Minibinder design against a bacterial LytTR family transcriptional regulator

Target sequence: MHSQYCTSGKIPGKVFIKDGERCWIVNPDEIFLLESERNYSRVYFQNNKPLVYKSLIAVEGRIDPSKFVRVNRRQIINLDFIKSTRMSPDSSMILILQNGATVEVSRRNVQRLKSVLSF

Starting binder sequence: MSRRERFWRRLARQFELFENDPEARRRFYRLRRRVLRSPARTRRERRLRELFRESDDPNQFLDDFAYYAREGDEEIIDVFELFVRLLRRQ

Here is the predicted structure of the unmutated complex.
């Protein structure tokens, strides 16, 4: 039986994510949420949520800005995974993702997100 | 060099310091403790205090500056300058 090490390599259209001894080769389009967690960013795809040692601003520079939007200080979402939205009385916005998770869009990001989502 | 260019360069340098220098991280925690225990007397001091209240991790704290600066918040640059000045005294 041969154990596979995750090494730095280039596979077109894929992202290597290493978390301890575990390694994933991920299609970025499958990532639905990125979340700041102390000195790491948590990457959500399918049923996995590994941590990468990169700040959220650093991760933001490596993903497709036409598909991902920073919605608050701690979270970036994949637009393709938004199921529905609703407005709060305080002019913030709540996103409901395909997996049922909810994400609050901070007031300063609401206008930009509406622009991205509207016709 | 413009004011915004200086901000981004210093921010990147501060990320590097927190990654590579344990004493830099200890200065962060000492400053955070002092700021949270002291009254904030100016608008910039109140903003800095709120940023410390919202994050207890040096890297996440710096990411907050990046976030607000990228969204066009010019005051955040002044708050960052205050932060760096106070950090040097720790």
């Amino acid at each position: 039986m041969h154990s596979q090490y995750c090494t730095s390599g280039k596979i077109p259209g894929k992202v290597f994510i290493k978390d301890g001894e575990r390694c994933w080769i991920v299609n970025p389009d499958e990532i639905f949420l990125l979340e700041s967690e102390r000195n790491y960013s948590r990457v959500y795809f399918q049923n996995n949520k590994p941590l990468v040692y990169k700040s959220l601003i650093a991760v933001e520079g490596r993903i497709d800005p036409s598909k991902f939007v920073r919605v608050n200080r701690r979270q970036i979402i994949n637009l393709d995974f938004i199921k529905s939205t609703r407005m709060s009385p305080d002019s913030s916005m709540i996103l409901i993702l395909q997996n049922g998770a909810t994400v609050e869009v901070s007031r300063r990001n609401v206008q930009r997100l509406k622009s991205v989502l509207s016709f | 060099m413009s004011r915004r260019e200086r901000f981004w360069r210093r921010l990147a340098r501060q990320f590097e310091l927190f990654e590579n220098d344990p004493e830099a991280r200890r200065r962060f925690y000492r400053l955070r403790r002092r700021v949270l225990r002291s009254p904030a007397r100016t608008r910039r001091e109140r903003r800095l205090r709120e940023l410390f209240r919202e994050s207890d991790d040096p890297n996440q704290f710096l990411d907050d500056f990046a976030y607000y600066a990228r969204e066009g918040d010019e005051e955040i640059i002044d708050v960052f300058e205050l932060f760096v000045r106070l950090l040097r005294r720790q």

All structures and effects on binding described here come from a prediction model, not from experiments.

Design 1. Phe15→Leu/Asp63→Gln/Arg70→Asn changes three binder residues. Phe15 rests against target Ser55, while Asp63 hydrogen-bonds to the backbone of target Ile57 and pairs with target Arg70. The binder's own Arg70 lies against Ile57 and forms a salt bridge with target Glu60. Predicted binding is greatly reduced, and the starting sequence remains the parent. The binder can no longer be placed reliably. Losing two salt bridges is a plausible cause, but the mutations cannot be judged separately here.

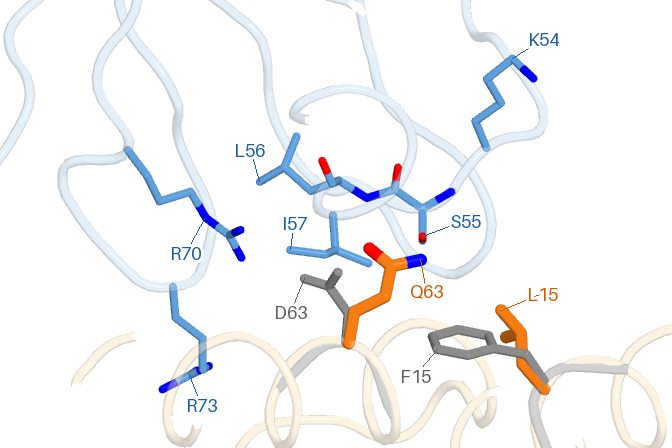
Asp63→Gln and Phe15→Leu, overlaid on the parent's pose near target Ser55, Ile57 and Arg70, with old side chains in gray, new ones in orange and target residues in blue. Dashes in these pictures mark polar contacts in a single prediction; the discussion ignores those that don't recur across predictions.

Design 2. Arg70→His alters only the binder arginine that reaches target Ile57 and Glu60. Predicted binding is reduced, so the mutation is dropped. The model finds no dependable binding position. Histidine is shorter and mostly uncharged, and probably cannot replace arginine as a partner for the glutamate.

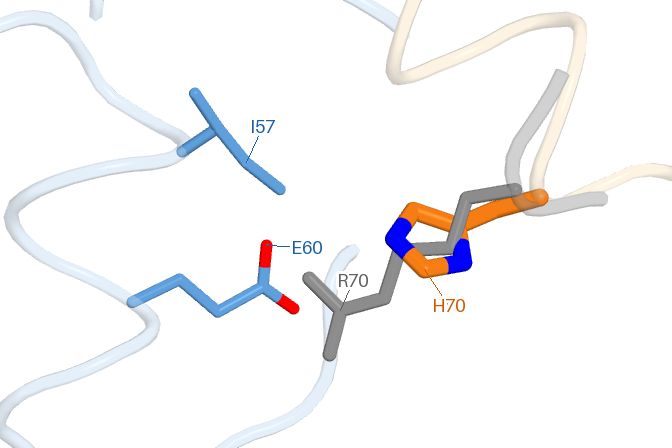
Arg70→His beside target Ile57 and Glu60.

Design 3. In Asp56→Trp/Asp63→Gln/Tyr67→Trp, the two binder aspartates are the partners of target Arg38 and Arg70, respectively. Binder Tyr67 lies against target Arg70, Asn72 and Arg73 and hydrogen-bonds to Ser106 and Asn109. This combination greatly reduces predicted binding and is discarded. Its placement on the target is uncertain. Removing two acids opposite arginines could be responsible, as could the two bulky new rings.

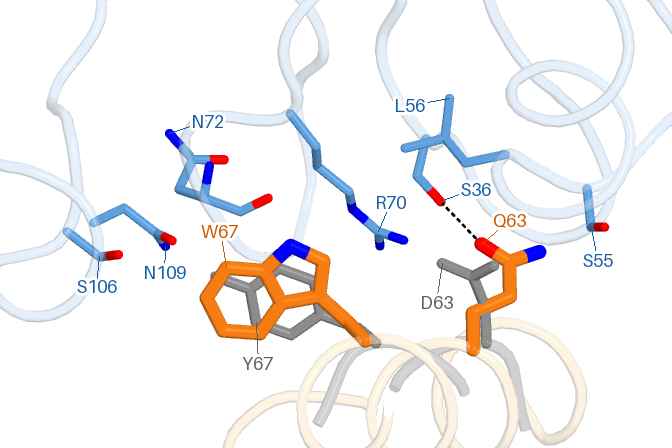
Tyr67→Trp and Asp63→Gln with target Arg70, Asn72, Ser106 and Asn109.

Design 4. Asn59→Leu replaces a residue in the binder's fourth helix that contacts target Asn39. Predicted binding is improved, and this design becomes the parent. Leu59 keeps the Asn39 contact and also reaches target Tyr53. A nonpolar side chain against the aromatic ring likely buries more surface without leaving polar groups in need of partners.

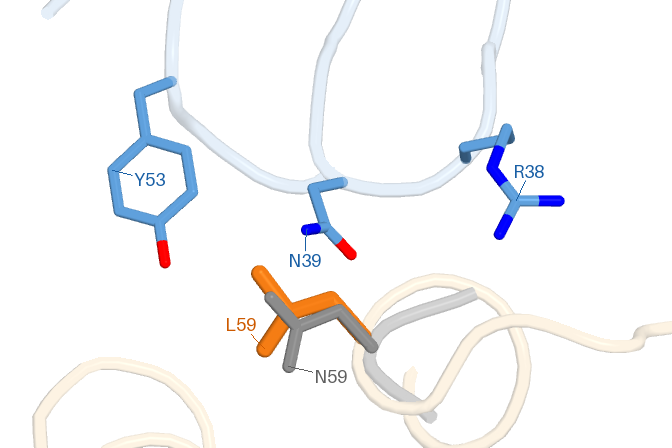
Asn59→Leu among target Arg38, Asn39 and Tyr53.

Design 5. Gln60→Glu puts a charge on a binder residue that hydrogen-bonds to target Ser36 and sits against Arg38 and Arg74. Predicted binding is sharply reduced, and the parent keeps Gln60. No reliable complex emerges. An acid would seem to suit the two arginines, so the contacts do not explain the loss in this particular sequence.

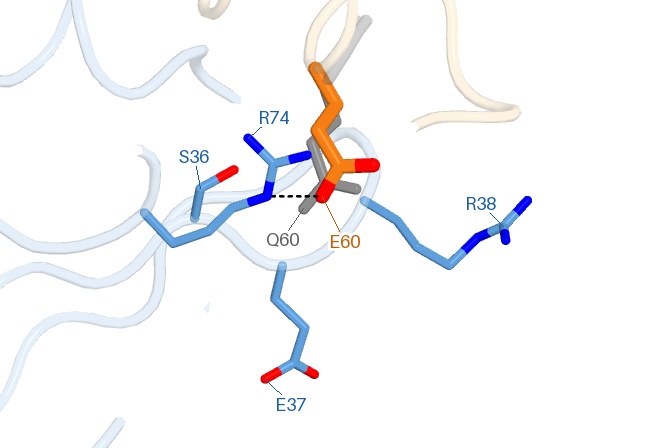
Gln60→Glu near target Ser36, Arg38 and Arg74.

Design 6. Ser55→Trp enlarges a binder loop residue that only grazes target Arg74. With this mutation predicted binding is greatly reduced, and it is not kept. The model cannot settle on how the chains meet. There may be too little room for a large ring, or tryptophan may distort the loop leading into the fourth helix.

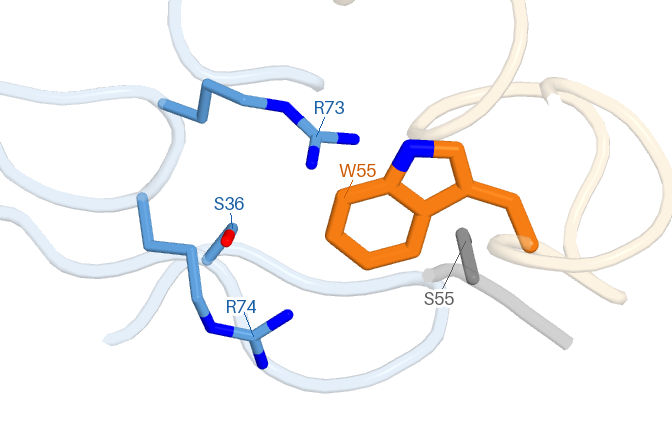
Ser55→Trp near target Ser36, Arg73 and Arg74.

Design 7. Leu59→Glu exchanges the binder leucine lying against target Asn39 and Tyr53 for an acid. Predicted binding is reduced, and Leu59 stays. Glu59 touches Asn39 but loses Tyr53, and binder Arg47 comes close to the like-charged target Arg108. Both polar residues seen at position 59 miss the tyrosine, which suggests that leucine's contact with the ring matters.

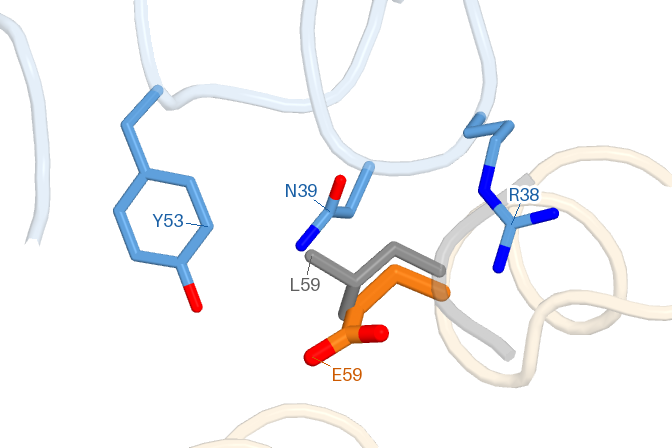
Leu59→Glu with target Arg38, Asn39 and Tyr53.

Design 8. Arg70→Trp places an aromatic residue where the binder's arginine meets target Ile57 and Glu60. The result is reduced predicted binding, and the parent stands. Trp70 leaves both partners and lies against target Arg112, while binder Glu71 gains a salt bridge to target Arg108. These gains apparently do not make up for the losses. As with histidine, a ring seems a poor substitute for a long, positive side chain.

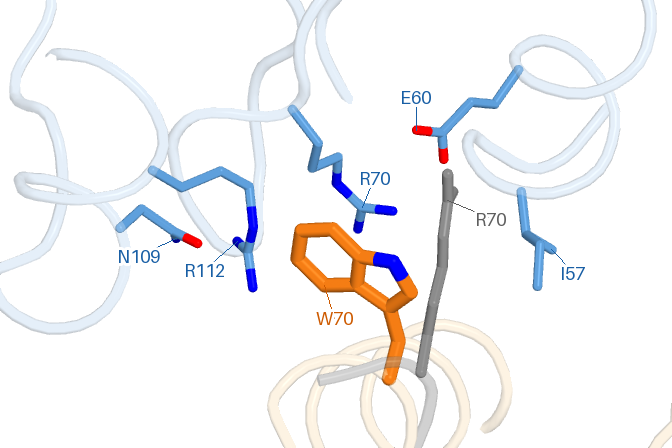
Arg70→Trp with target Ile57, Glu60 and Arg112.

Design 9. Asp57→Gly removes a binder loop side chain that contacts target Arg38 and Asn39 and hydrogen-bonds to the Asn39 backbone. Predicted binding is improved, and Gly57 is carried forward. Glycine only brushes Asn39, but the neighboring binder Asp56 now rests against Arg38. The extra room and backbone freedom may let the loop settle more comfortably, outweighing the lost hydrogen bond.

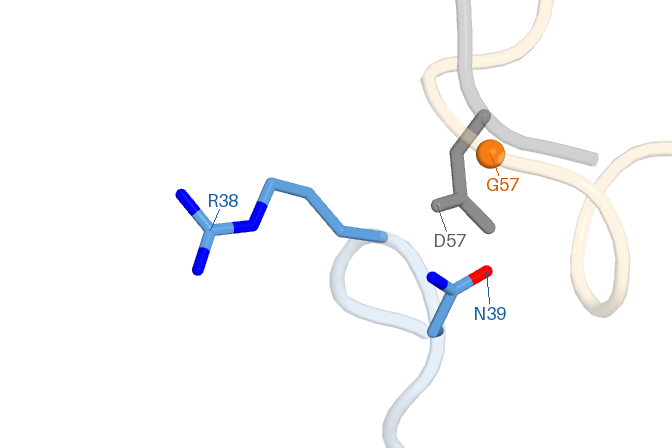
Asp57→Gly beside target Arg38 and Asn39.

Design 10. Glu19→Asp shortens an acid in the binder's first helix that has only a faint contact with target Tyr53. Predicted binding is reduced, so Glu19 is retained. Asp19 makes the same faint contact, which leaves the difference unexplained. Aspartate's shorter reach or its lower tendency to form a helix may contribute.

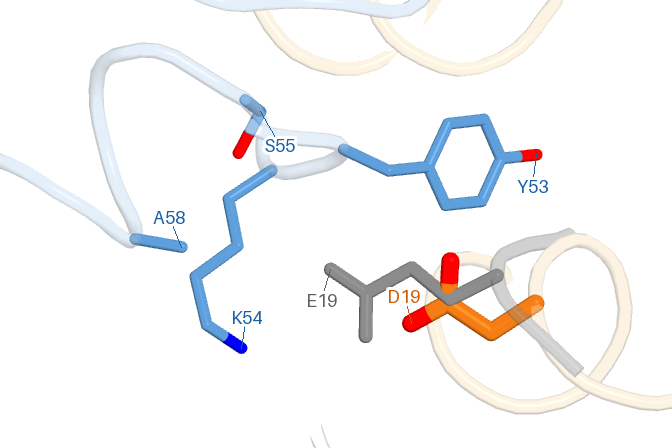
Glu19→Asp near target Tyr53, Lys54, Ser55 and Ala58.

Design 11. Phe15→Leu, now made alone, replaces the binder ring that rests on target Ser55 and Ile57. It improves predicted binding and passes into the parent. Leu15 has little contact with either residue, but other binder positions gain: Glu19 meets target Lys54, Leu59 meets target Ser55, and Gln60 forms a backbone hydrogen bond with target Asn39. The smaller side chain probably lets the surfaces fit more closely. This also points to the other two mutations as the likelier problem in design 1.

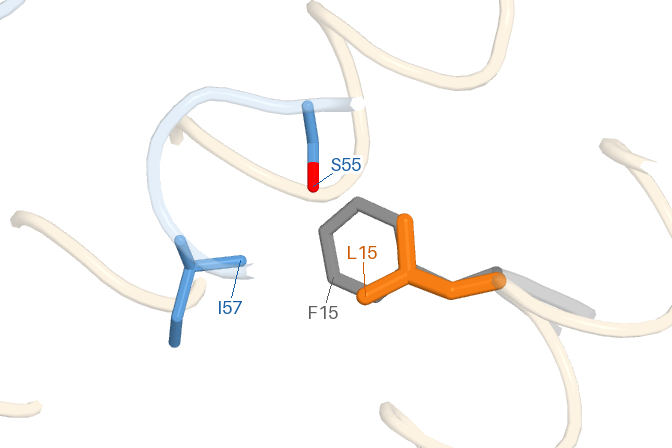
Phe15→Leu beside target Ser55 and Ile57.

Design 12. Gln14→Leu/Ser55→Ala/Gln60→Glu involves binder residues with very different roles. Gln14 has no consistent target contact, and Ser55 skims target Arg74. Gln60 hydrogen-bonds to target Ser36, Arg38 and Asn39 and lies against Arg74. Predicted binding is improved, and all three mutations enter the parent.

Leu14 stays off the interface, and Ala55 still just brushes Arg74. Glu60 keeps the bonds to Ser36 and Asn39 and trades the one to the Arg38 backbone for a salt bridge with Arg74, while binder Tyr68 loses a hydrogen bond to target Arg73. The salt bridge may help, but no single mutation can be credited. The contrast with design 5 suggests that Glu60 depends on its surroundings, which now include Leu15, Gly57 and the two accompanying mutations.

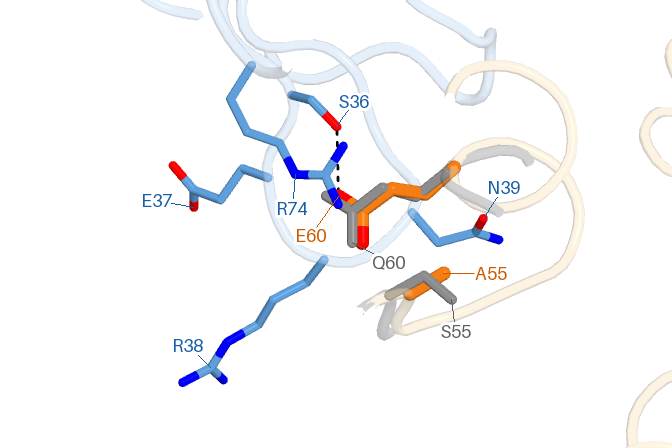
Gln60→Glu and Ser55→Ala with target Ser36, Arg38, Asn39 and Arg74.

Design 13. Arg25→Met removes the charge from a residue in the binder's second helix that leans on target Tyr53. Predicted binding is essentially unchanged, and the parent keeps Arg25. Met25 makes only slight contact with the ring, so this interaction probably contributes little.

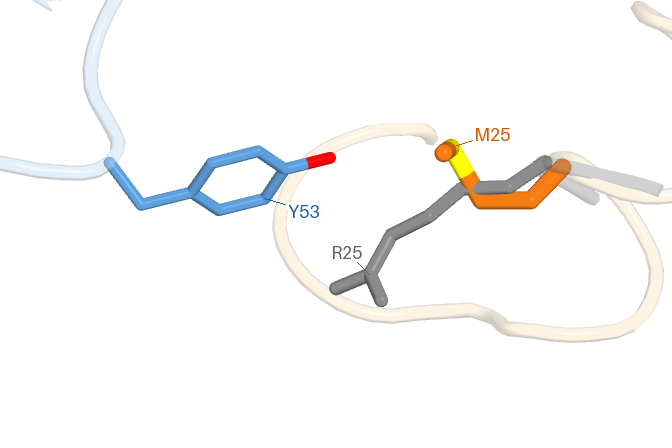
Arg25→Met beside target Tyr53.

Design 14. Tyr67→Gln takes away the binder ring that spans target Arg70, Asn72 and Arg73 and hydrogen-bonds to Asn109. Predicted binding is greatly reduced, and the mutation is rejected. Gln67 retains only the Arg70 contact. Binder Glu54 loses its salt bridge to target Arg73 and shifts its backbone hydrogen bond from Arg74 to Arg73, while binder Glu60 gains a salt bridge to Arg73. Tyrosine's broad face and hydroxyl likely anchor this region in a way that a flexible amide cannot.

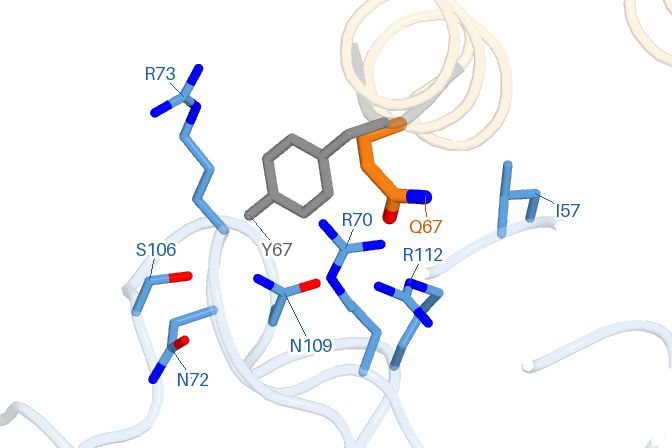
Tyr67→Gln among target Arg70, Asn72, Arg73 and Asn109.

Design 15. Arg25→Ile/Pro58→Lys/Asp63→Asn changes binder Arg25, which rests on target Tyr53, and Pro58, which lightly touches target Asn39 and Tyr53. The third residue, Asp63, contacts target Ser55 and Leu56, hydrogen-bonds to the Ile57 backbone and pairs with target Arg70. Predicted binding is sharply reduced, leaving the parent in place. The binder has no well-defined position on the target. All three designs that neutralize Asp63 behave this way, which implicates its charge, although each carries other mutations too.

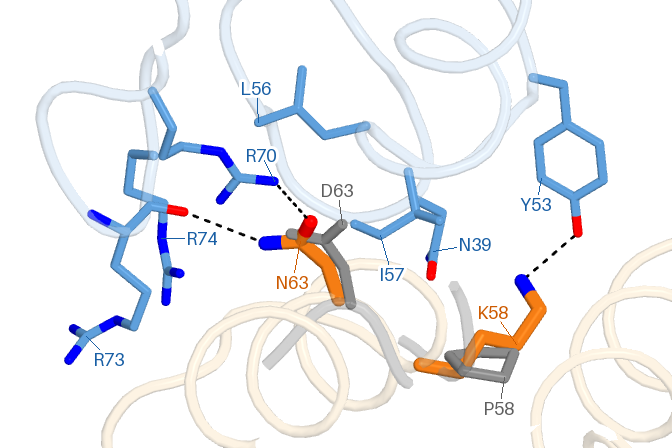
Asp63→Asn and Pro58→Lys with target Asn39, Tyr53, Ile57 and Arg70.

Design 16. Gly57→Pro/Leu59→Val/Glu60→Gln alters the start of the binder's fourth helix and the loop before it. Gly57 grazes target Asn39, Leu59 contacts target Asn39, Tyr53, Lys54 and Ser55, and Glu60 bonds to target Ser36, Asn39 and Arg74. Together the mutations greatly reduce predicted binding, and none is kept.

Pro57 sits against Arg38 and Asn39, Val59 reaches only Asn39, and Gln60 keeps the Ser36 hydrogen bond but has no salt bridge. Binder Glu19 loses its pairing with target Lys54, and the Arg70 residues of the two chains approach each other. A stiffer loop, a shorter nonpolar side chain and the missing charge could each play a part.

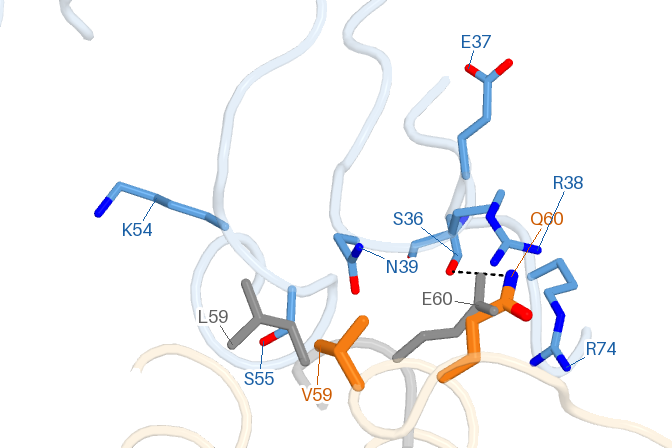
Glu60→Gln and Leu59→Val with target Ser36, Asn39, Lys54, Ser55 and Arg74.

Design 17. Glu19→Tyr substitutes a ring for the binder acid that forms a salt bridge with target Lys54. Predicted binding is greatly reduced, and the parent is retained. Tyr19 lies against target Tyr53 instead. Binder Leu59 loses Lys54, binder Glu60 loses its backbone bond to target Asn39, and the two Arg70 residues again draw close. Despite some new contacts, including a hydrogen bond from binder Tyr68 to target Arg73, the lost charge pair and added bulk appear to unsettle the fit.

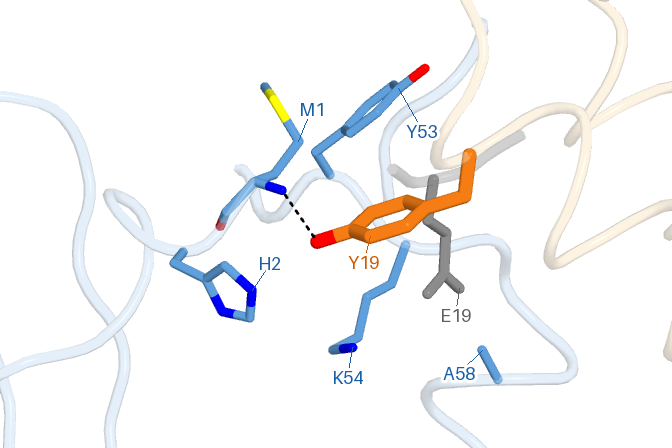
Glu19→Tyr near target Tyr53, Lys54 and Ala58.

The best sequence overall is design 12, which carries Gln14→Leu/Phe15→Leu/Ser55→Ala/Asp57→Gly/Asn59→Leu/Gln60→Glu. Its predicted binding is greatly improved over the start, and its interface is modelled with confidence.

Final binder sequence: MSRRERFWRRLARLLELFENDPEARRRFYRLRRRVLRSPARTRRERRLRELFREADGPLEFLDDFAYYAREGDEEIIDVFELFVRLLRRQ

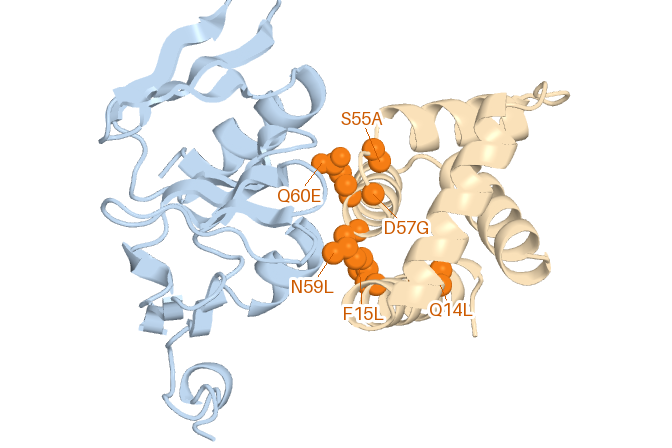
The whole final complex, with the target in pale blue, the binder in pale orange and side chains that differ from the start as orange spheres.

The predictions favor a binder that presents one helix, supported by acids, to this arginine-rich surface. Binder Asp63 pairs with target Arg70 and the Ile57 backbone, Glu54 and Asp64 with Arg73, Asp64 and Glu60 with Arg74, and Glu71 with Arg108. Of these, Glu54, Asp64 and Glu71 are supported by contacts alone, and Glu60 is favored only alongside other mutations.

The binder's other key positions call for tyrosine at 67 to cover target Arg70, Asn72 and Arg73, arginine at 70 to meet target Glu60, leucine at 59 to reach target Tyr53, and glutamate at 19 to pair with target Lys54. Smaller residues are preferred at 15 (leucine) and 57 (glycine), even at the cost of direct contacts, and a small one suits 55.

The changes to avoid are a bulky ring at binder position 19 or 55, a shorter acid at 19, an acid at 59, glutamine at 67, replacement of the binder's Arg70 and, probably, loss of the charge on Asp63.